Engineer: The target is a DUF4336 domain-containing protein from Alphaproteobacteria: MSMSTLEKIGSDIWIAEGPSIKFLMMRITTRATVVRLSDGSIWFHSPVEFNEALAAEISELGTVRFIIAPNIYHHLFLGEWQRHFSEAELLAAPGLASKRSDLNFGRALGHETASAWPGEIEQMLFAGSRAFDEFIFYHRPSSTAILTDLIVNIRAEHQTVLGRLVARIEGVTYPRGRTPLLYRWSMKDKNLGATAIADLLAFKPDAAVISHGEWFRENATEELRQRFSWLPL

The starting design is an 84-residue minibinder: NEEEKEEKKKKIEKLKKQVKEMIEKLKKNFGDNPEVKEFVKELEEQLKKIEKGAKQRDLDFAIIIAQWTLILKFAVEAFMKALQ

A model of the two together, with the target as the first chain:
């Protein structure tokens, strides 16, 4: 199990790699995104497993004010981080507060947070799935898109034999990993998802971070367009 | 309408039967293999998701999960052939 450390990937934006977890026979890597806002506060997206060293590194950057759970499934590690950063507001996708009544949630992501970070972080809702919705973001100072589970891009050499076969079926194997097959099949209204992606692409991101696997350090507008070609863009 | 719901429920039961048959085949032929044990646990979780979807009246999603789970049969067959 590897230690998490911050890597600066652009102006006021860092990522932290976390330990891998098992999902559908696959080993999927985990990754958090950390943004320092202009007022010095920290925006902490989709946290990886808690560890003291990572917490100390984040604290050196600024005061953690926002912890972001962008869909109903990215809640596994929230508890320890909330206890450590007890003043931070936990902003989560609708429904997560009912699912995790043991945690103290602030505003739900959506209307109440649409203008929360003006000029710095743009928010879009990828909707239309029978499985789950996901909030996606664009960080203006670094021209970086931030996604969670809508693209998975994991390396085959890290998998067992069955895991590799499952990853191929899901279409989530590096270098051309995209939206998992089950999720694509779960779409009820592809136009809602397409609207969110079109809005994201209109910002012309240079980079795009995802939670699982190899992210896109450059050429992200084209990379995202290719990975979302299953949508009516 | 009620006819469409009943047809979907019948389809779900047929698909669940096929998933259960796949699980039993894996257990019978390769049940001692650790990778197969993990895969069986995952397939059993998919059955639970199919049941939950059917009970919560999201019949289309239950069908989608079941059909996706059966696609994993190709991975199973390739793996079993490699083990023989």
């Amino acid at each position: 199990m590897s230690m998490s450390t911050l890597e600066k990937i652009g102006s006021d934006i860092w990522i932290a790699e976390g330990p891998s977890i098992k999902f559908l026979m696959m080993r999927i890597t985990t990754r958090a995104t950390v943004v320092r806002l202009s007022d010095g506060s920290i925006w902490f997206h989709s946290p990886v497993e808690f560890n003291e060293a990572l917490a100390a590194e984040i604290s050196e950057l600024g005061t953690v004010r926002f912890i972001i759970a962008p869909n109903i499934y990215h809640h596994l590690f929230l508890g320890e981080w909330q206890r450590h950063f007890s003043e931070a507001e936990l902003l989560a996708a609708p429904g997560l507060a009912s699912k995790r009544s043991d945690l103290n949630f602030g505003r739900a992501l959506g209307h109440e947070t649409a203008s929360a970070w003006p000029g710095e972080i743009e928010q879009m809702l990828f909707a239309g799935s029978r499985a789950f919705d996901e909030f996606i973001f664009y960080h203006r100072p670094s021209s970086t898109a931030i996604l969670t589970d809508l693209i998975v891009n994991i390396r085959a050499e890290h998998q067992t034999v069955l895991g590799r076969l499952v990853a191929r079926i899901e279409g989530v194997t590096y270098p051309r990993g995209r939206t998992p097959l089950l999720y694509r099949w779960s779409m009820k209204d592809k136009n809602l998802g397409a609207t969110a992606i079109a809005d994201l692409l209109a910002f012309k991101p240079d980079a795009a971070v995802i939670s699982h696997g190899e992210w896109f350090r450059e050429n992200a507008t084209e990379e995202l367009r290719q990975r979302f070609s299953w949508l009516p863009l | 309408n009620e006819e469409e719901k009943e047809e979907k429920k019948k389809k779900i039961e047929k698909l669940k039967k096929q998933v259960k048959e796949m699980i039993e085949k894996l257990k019978k032929n390769f049940g001692d293999n650790p990778e197969v044990k993990e895969f069986v646990k995952e397939l059993e979780e998919q059955l639970k998701k199919i049941e939950k979807g059917a009970k919560q009246r999201d019949l289309d999603f239950a069908i989608i999960i079941a059909q996706w789970t059966l696609i994993l049969k190709f991975a199973v067959e390739a793996f079993m052939k490699a083990l023989q």

Where does it sit?

Analyst: Its second and third helices cover the target's helical stretches Val161–Glu170 and Leu181–Trp185, plus loop residues including Leu24, Met25, Arg130 and Thr160. All structures and binding outcomes here are computed, not measured.

Engineer: In the first trial, is the binder's Phe39→Thr/Leu72→Trp/Ala78→Leu variant a predicted downgrade?

Analyst: Yes, a large one, with no reliable pose. Phe39, on helix 2, originally meets target Met25 and Leu162, while Leu72 and Ala78, on helix 3, meet target Val166 and Leu165. Threonine may leave a gap, or tryptophan may crowd the interface.

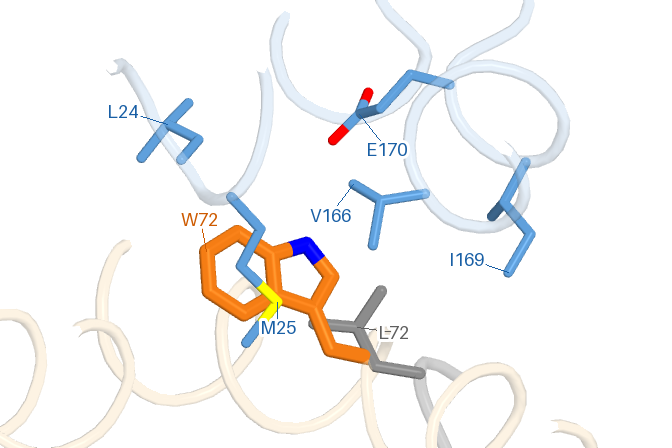
Leu72→Trp near target Met25 and Val166, with the old side chain gray, the new one orange and target residues blue. The close-ups each come from a single predicted structure, whose polar contacts are dashed; the text goes by what most predictions agree on, which may be fewer bonds.

Engineer: Is Glu38→Pro/Phe39→Leu/Glu42→Leu a weaker or stronger predicted partner?

Analyst: Much weaker, it appears, again without a dependable pose. These positions face target Leu24 and Met25, and proline could disrupt the helix carrying them.

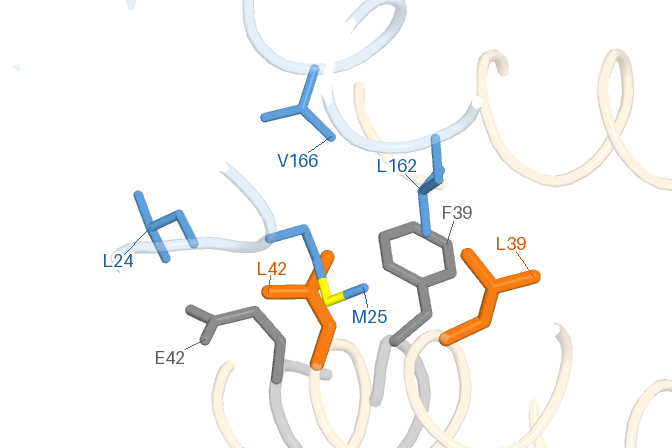
Phe39→Leu/Glu42→Leu near target Leu24, Met25 and Leu162.

Engineer: Is the predicted effect of Gln46→Arg/Asp60→Glu/Leu72→Met/Phe79→Leu on affinity positive, negative or null?

Analyst: Negative. Met72 adds contact with target Ile169, but Glu60 loses the salt bridge to target Arg130, and Leu79 gives up phenylalanine's close fit against target Val161 and Leu162. Position 46 stays peripheral.

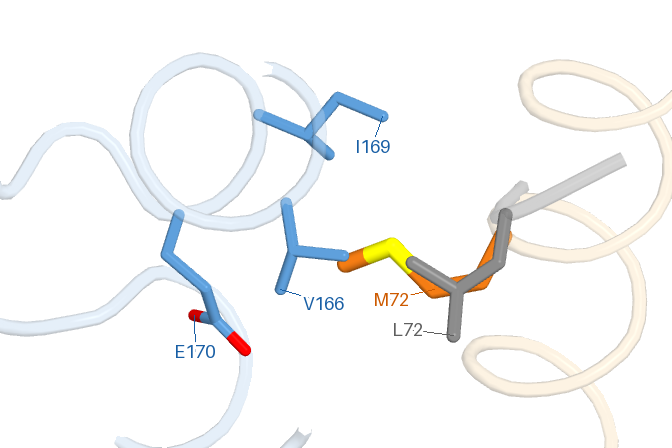
Leu72→Met near target Val166 and Ile169.

Engineer: Should we expect Lys9→Leu/Gln67→Asn/Trp68→Tyr/Ala78→Glu to be a downgrade?

Analyst: No, a predicted upgrade, and all four substitutions carry forward. Tyr68 keeps tryptophan's hydrogen bond to target Glu170 and its contact with Leu182 and Trp185, while covering less surface. Glu78 still meets target Leu165, Asn67 only grazes Trp185, and Leu9 is off the interface. These contacts don't explain the gain.

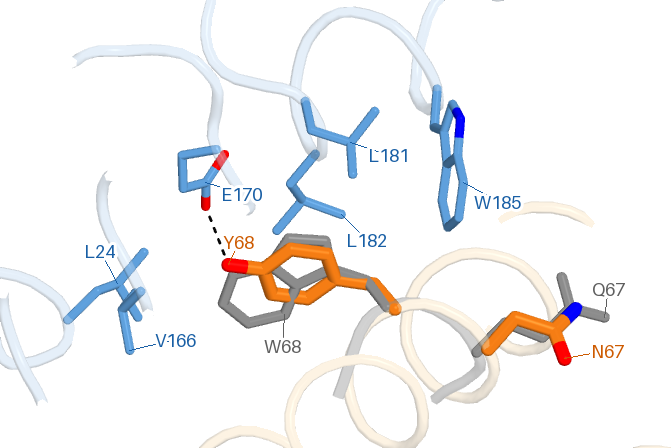
Trp68→Tyr/Gln67→Asn near target Glu170, Leu182 and Trp185.

Engineer: Is Glu35→Phe/Phe61→Leu/Ile64→Ala modelled as weaker or stronger than the best design so far?

Analyst: Far weaker, with no trustworthy placement. Glu35, on helix 2, hydrogen-bonds to target Thr160 and the Leu162 backbone, which a phenyl ring cannot do. The other substitutions shrink helix 3 side chains facing target Arg130 and Trp185.

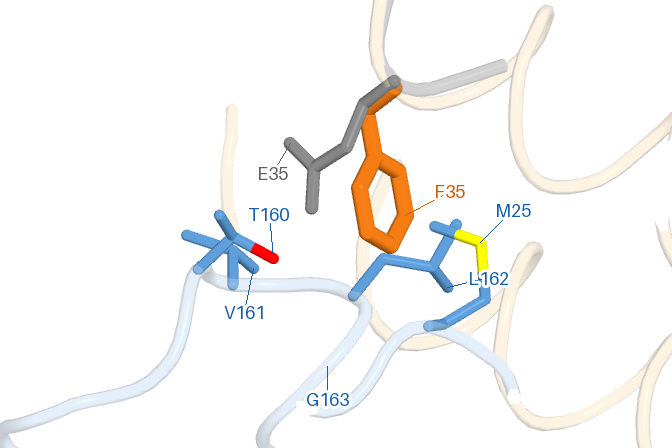
Glu35→Phe, laid onto the earlier design's pose, near target Thr160 and Leu162.

Engineer: What is the expected effect of Phe61→Tyr/Val76→Ala/Ala82→Ser on affinity?

Analyst: Strongly positive in the prediction, so all three carry forward. Tyr61 leaves target Arg130 and Ala131, and the binder's Ile64 moves there from Trp185. Binder Glu35 gains target Val161, though Asp58 loses its bridge to Arg130. Ala76 grazes target Leu162, and Ser82 makes no lasting contact. The benefit may come from the binder settling differently.

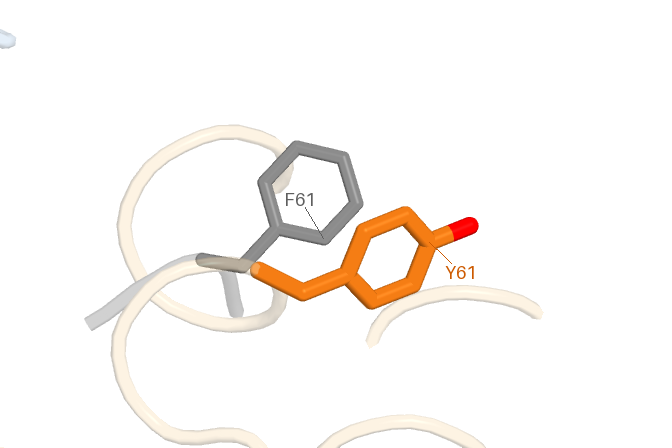
Phe61→Tyr, with the old binder laid onto the new pose and no target residue close enough to draw.

Engineer: Is Asp60→Tyr/Ile64→Gln/Ala76→Val/Glu78→Met a predicted step down?

Analyst: No, essentially a lateral move, and it is not kept. Salt bridges go, from Asp60 to target Arg130 and from Glu78 to Arg168, a pairing present in the best design so far. Gln64 and Val76 contribute little contact. Met78 spreads across target Leu165, Arg168 and Ile169, perhaps compensating, while binder Glu42 replaces Glu35 in bonding to Thr160.

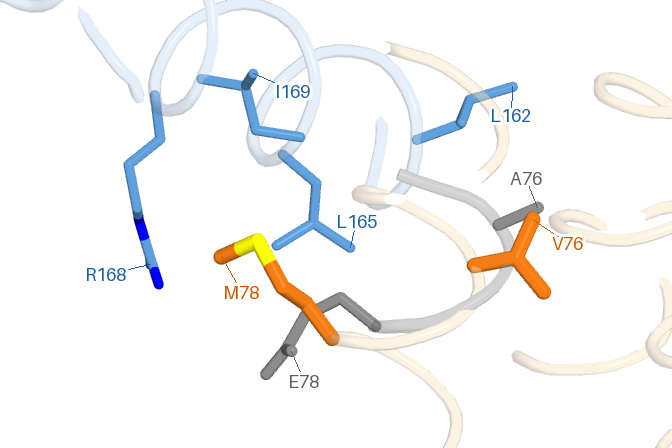
Glu78→Met/Ala76→Val near target Leu162, Leu165, Arg168 and Ile169.

Engineer: Does Asn1→Ser/Glu42→Asn/Lys52→Glu make a weaker or stronger partner?

Analyst: Weaker, the prediction suggests. Glu42 rests against target Met25, which the shorter asparagine only brushes. Positions 1 and 52 lie off the interface. Binder Tyr61 also displaces Ile64 from target Arg130 and Ala131.

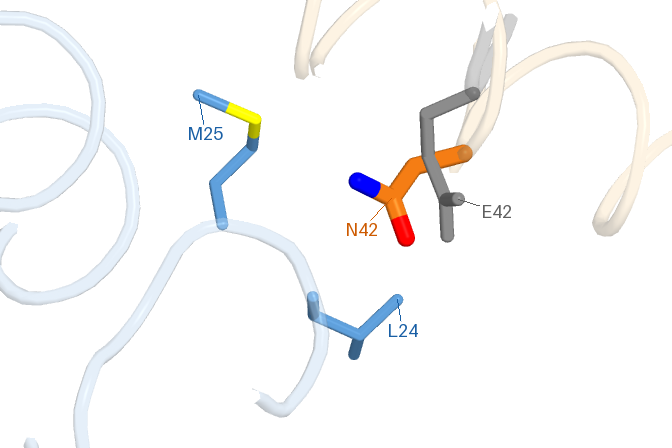
Glu42→Asn near target Leu24 and Met25.

Engineer: How does Val19→Ile/Glu38→Lys/Glu42→Asp/Phe74→Lys affect computed affinity?

Analyst: Very negatively. Lys38 replaces a salt bridge to target Lys22 with a like-charge pairing, a plausible cost despite Asp42's new hydrogen bond to the target's Met25 backbone. Position 74 loses its faint contacts, and position 19 has none either way.

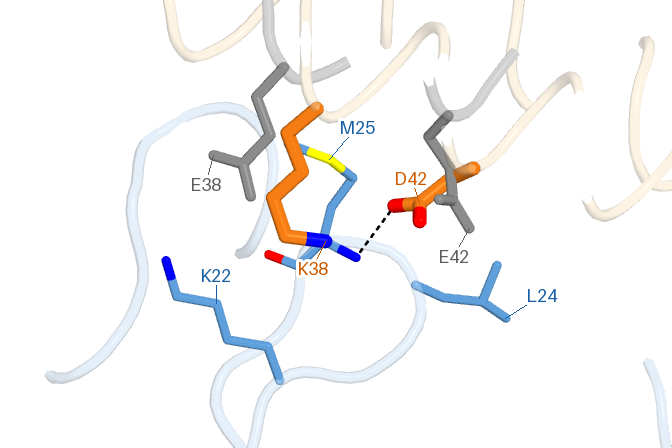
Glu38→Lys/Glu42→Asp near target Lys22, Leu24 and Met25.

Engineer: Would Glu38→Asp/Tyr68→His/Phe74→Trp count as a downgrade?

Analyst: Yes, a large predicted one. Asp38 keeps the bridge to target Lys22, and Trp74 makes no lasting contact. His68 hydrogen-bonds to target Glu170 but loses tyrosine's contact with Leu24. A smaller, more polar ring may suit this greasy patch poorly.

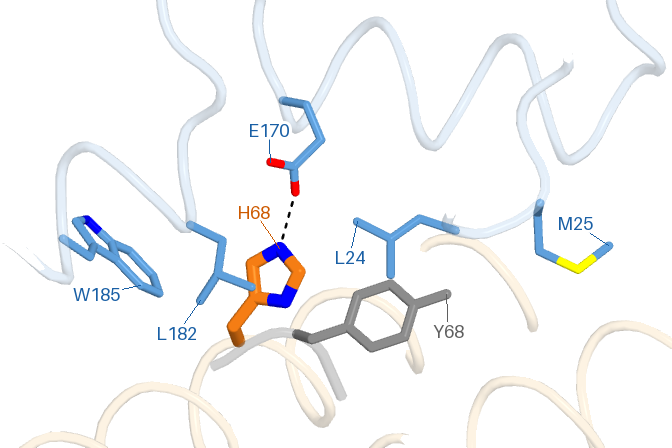
Tyr68→His near target Leu24, Glu170, Leu182 and Trp185.

Engineer: Is Glu38→Arg/Asp60→Asn/Asn67→Asp/Tyr68→Met expected to bind more weakly or more strongly?

Analyst: Much more weakly, it appears. Met68 retains target Leu24 and Leu182 and adds Phe23, while Asp67 stays against Trp185. The likelier cost is losing the salt bridges from position 38 to target Lys22 and position 60 to Arg130.

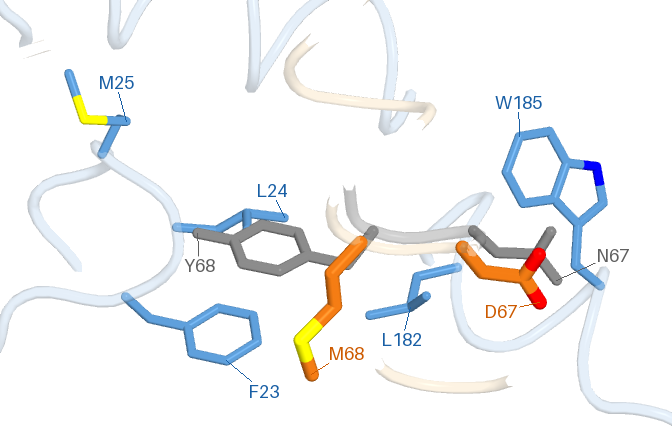
Tyr68→Met/Asn67→Asp near target Phe23, Leu24, Leu182 and Trp185.

Engineer: Is the modelled effect of Glu35→Ile/Leu70→Ala/Phe79→Arg positive, negative or null?

Analyst: Strongly negative, with no credible pose. Isoleucine cannot make Glu35's hydrogen bonds, alanine shortens the side chain meeting target Trp185, and arginine brings charge to the position facing hydrophobic Val161 and Leu162. Any of these could matter.

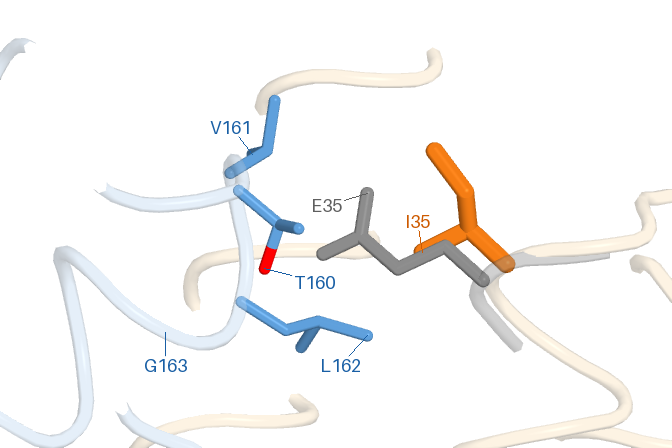
Glu35→Ile, laid onto the earlier design's pose, near target Thr160, Val161 and Leu162.

Engineer: Is Val36→Lys/Leu72→Val/Glu78→Arg a downgrade from the best design so far?

Analyst: Yes, a large one as modelled, and the binder shifts. Val72 loses leucine's contact with target Met25, and Lys36 no longer brushes Leu162. Arg78 abandons target Leu165 and Arg168, possibly through charge repulsion.

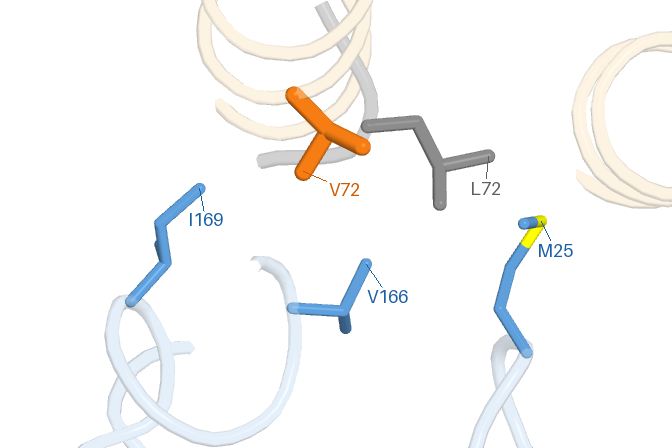
Leu72→Val near target Met25, Val166 and Ile169.

Engineer: Is Tyr68→Phe/Ile71→Met/Glu78→Asp a weaker or stronger predicted partner?

Analyst: Weaker, it appears, although Phe68 touches more of the target. Met71 keeps target Ile169 and Trp185 but trades Glu170 and Leu182 for Leu181. Asp78 loses the bridge to target Arg168, perhaps because it is too short.

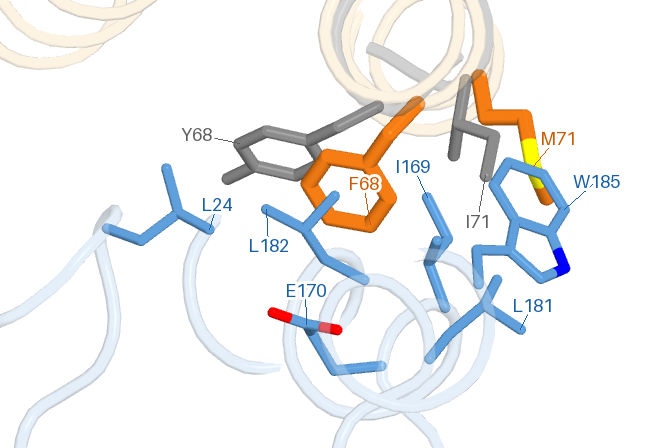
Tyr68→Phe/Ile71→Met, with the old binder laid onto the new pose, near target Ile169, Leu182 and Trp185.

Engineer: Which way does Glu42→Met/Tyr68→Phe/Phe79→Trp move predicted affinity?

Analyst: Sharply down, and the pose changes. Met42 adds target Leu24, Phe68 leaves it for broader contact around Leu181, and Trp79 keeps Val161 and Leu162. Those contacts don't explain the drop, though binder Ile64 again yields its place to Tyr61.

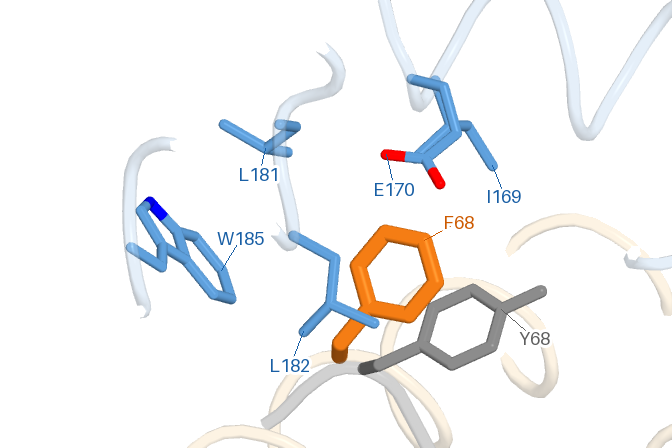
Tyr68→Phe, with the old binder laid onto the new pose, near target Leu181, Leu182 and Trp185.

Engineer: Should Asn67→Tyr/Ala75→Tyr/Ala76→Ile be considered a downgrade?

Analyst: Yes, a large predicted one. Ala75 sits against target Leu165 and Val166, whereas tyrosine reaches Ile169 instead. Ile76 presses on target Leu162, Tyr67 loses Trp185, and the binder moves, suggesting too much bulk.

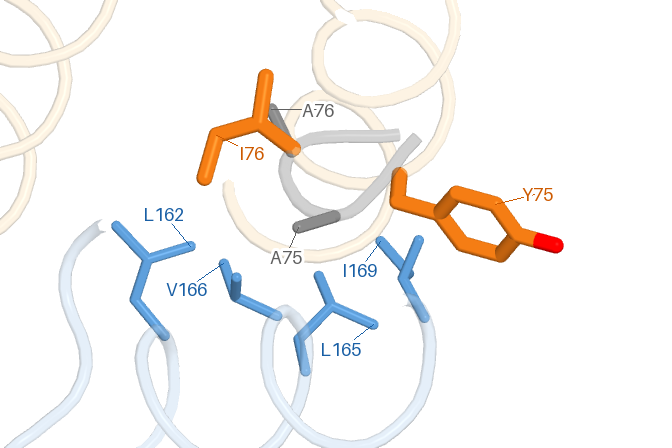
Ala75→Tyr/Ala76→Ile near target Leu162, Leu165, Val166 and Ile169.

Engineer: Does Lys8→Arg/Glu38→Asp/Phe39→Trp come out weaker or stronger?

Analyst: Far weaker in the prediction. Arg8, on helix 1, leaves a positive charge near target Arg130. Asp38 loses the Lys22 bridge this time, and Trp39 trades target Met25 for Val166. Binder Ala75 loses Val166, perhaps crowded out by the larger ring.

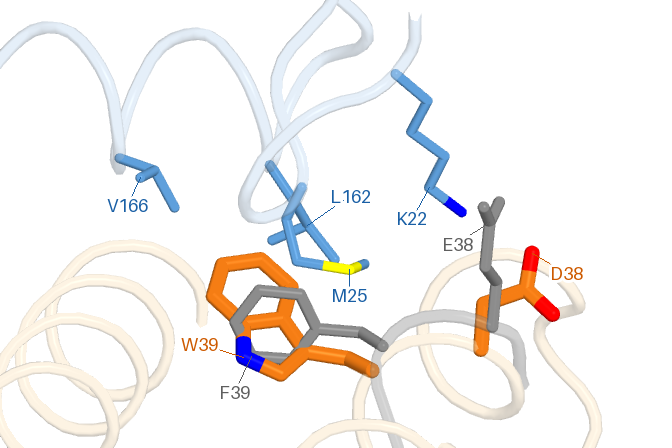
Phe39→Trp/Glu38→Asp near target Lys22, Met25, Leu162 and Val166.

Engineer: Which design is best overall?

Analyst: The one combining Lys9→Leu/Gln67→Asn/Trp68→Tyr/Ala78→Glu with Phe61→Tyr/Val76→Ala/Ala82→Ser. It is predicted to bind far better than the start, with a confidently modelled interface: NEEEKEEKLKKIEKLKKQVKEMIEKLKKNFGDNPEVKEFVKELEEQLKKIEKGAKQRDLDYAIIIANYTLILKFAAEEFMKSLQ

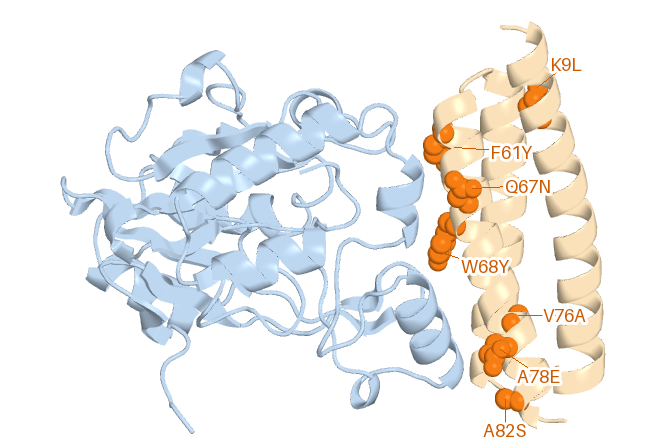
The final complex, with the target pale blue, the binder pale orange and side chains that differ from the start as orange spheres.

Engineer: What does this target want from a binder?

Analyst: Every trial changes several positions, so individual preferences are inferences. The predictions favor a hydrophobic center: binder Phe39 and Phe79 around target Leu162, Leu72 against Met25, Tyr68 against Leu24 and Leu182, Leu70 and Ile71 against Trp185, and Ile64 beside Arg130 and Ala131. Small residues suit positions 75 and 76.

Around that center they favor acids, with binder Glu35 hydrogen-bonding to target Thr160 and the nearby backbone, Glu42 resting on Met25, and Glu38, Asp60 and Glu78 pairing with Lys22, Arg130 and Arg168. The last two bridges appear replaceable, since a variant with Tyr60 and Met78 holds level.

They disfavor positive charge at binder positions 38, 78 and 79, hydrophobic replacements for Glu35, either shrinking or enlarging Phe39, and bulky rings at 72 and 75.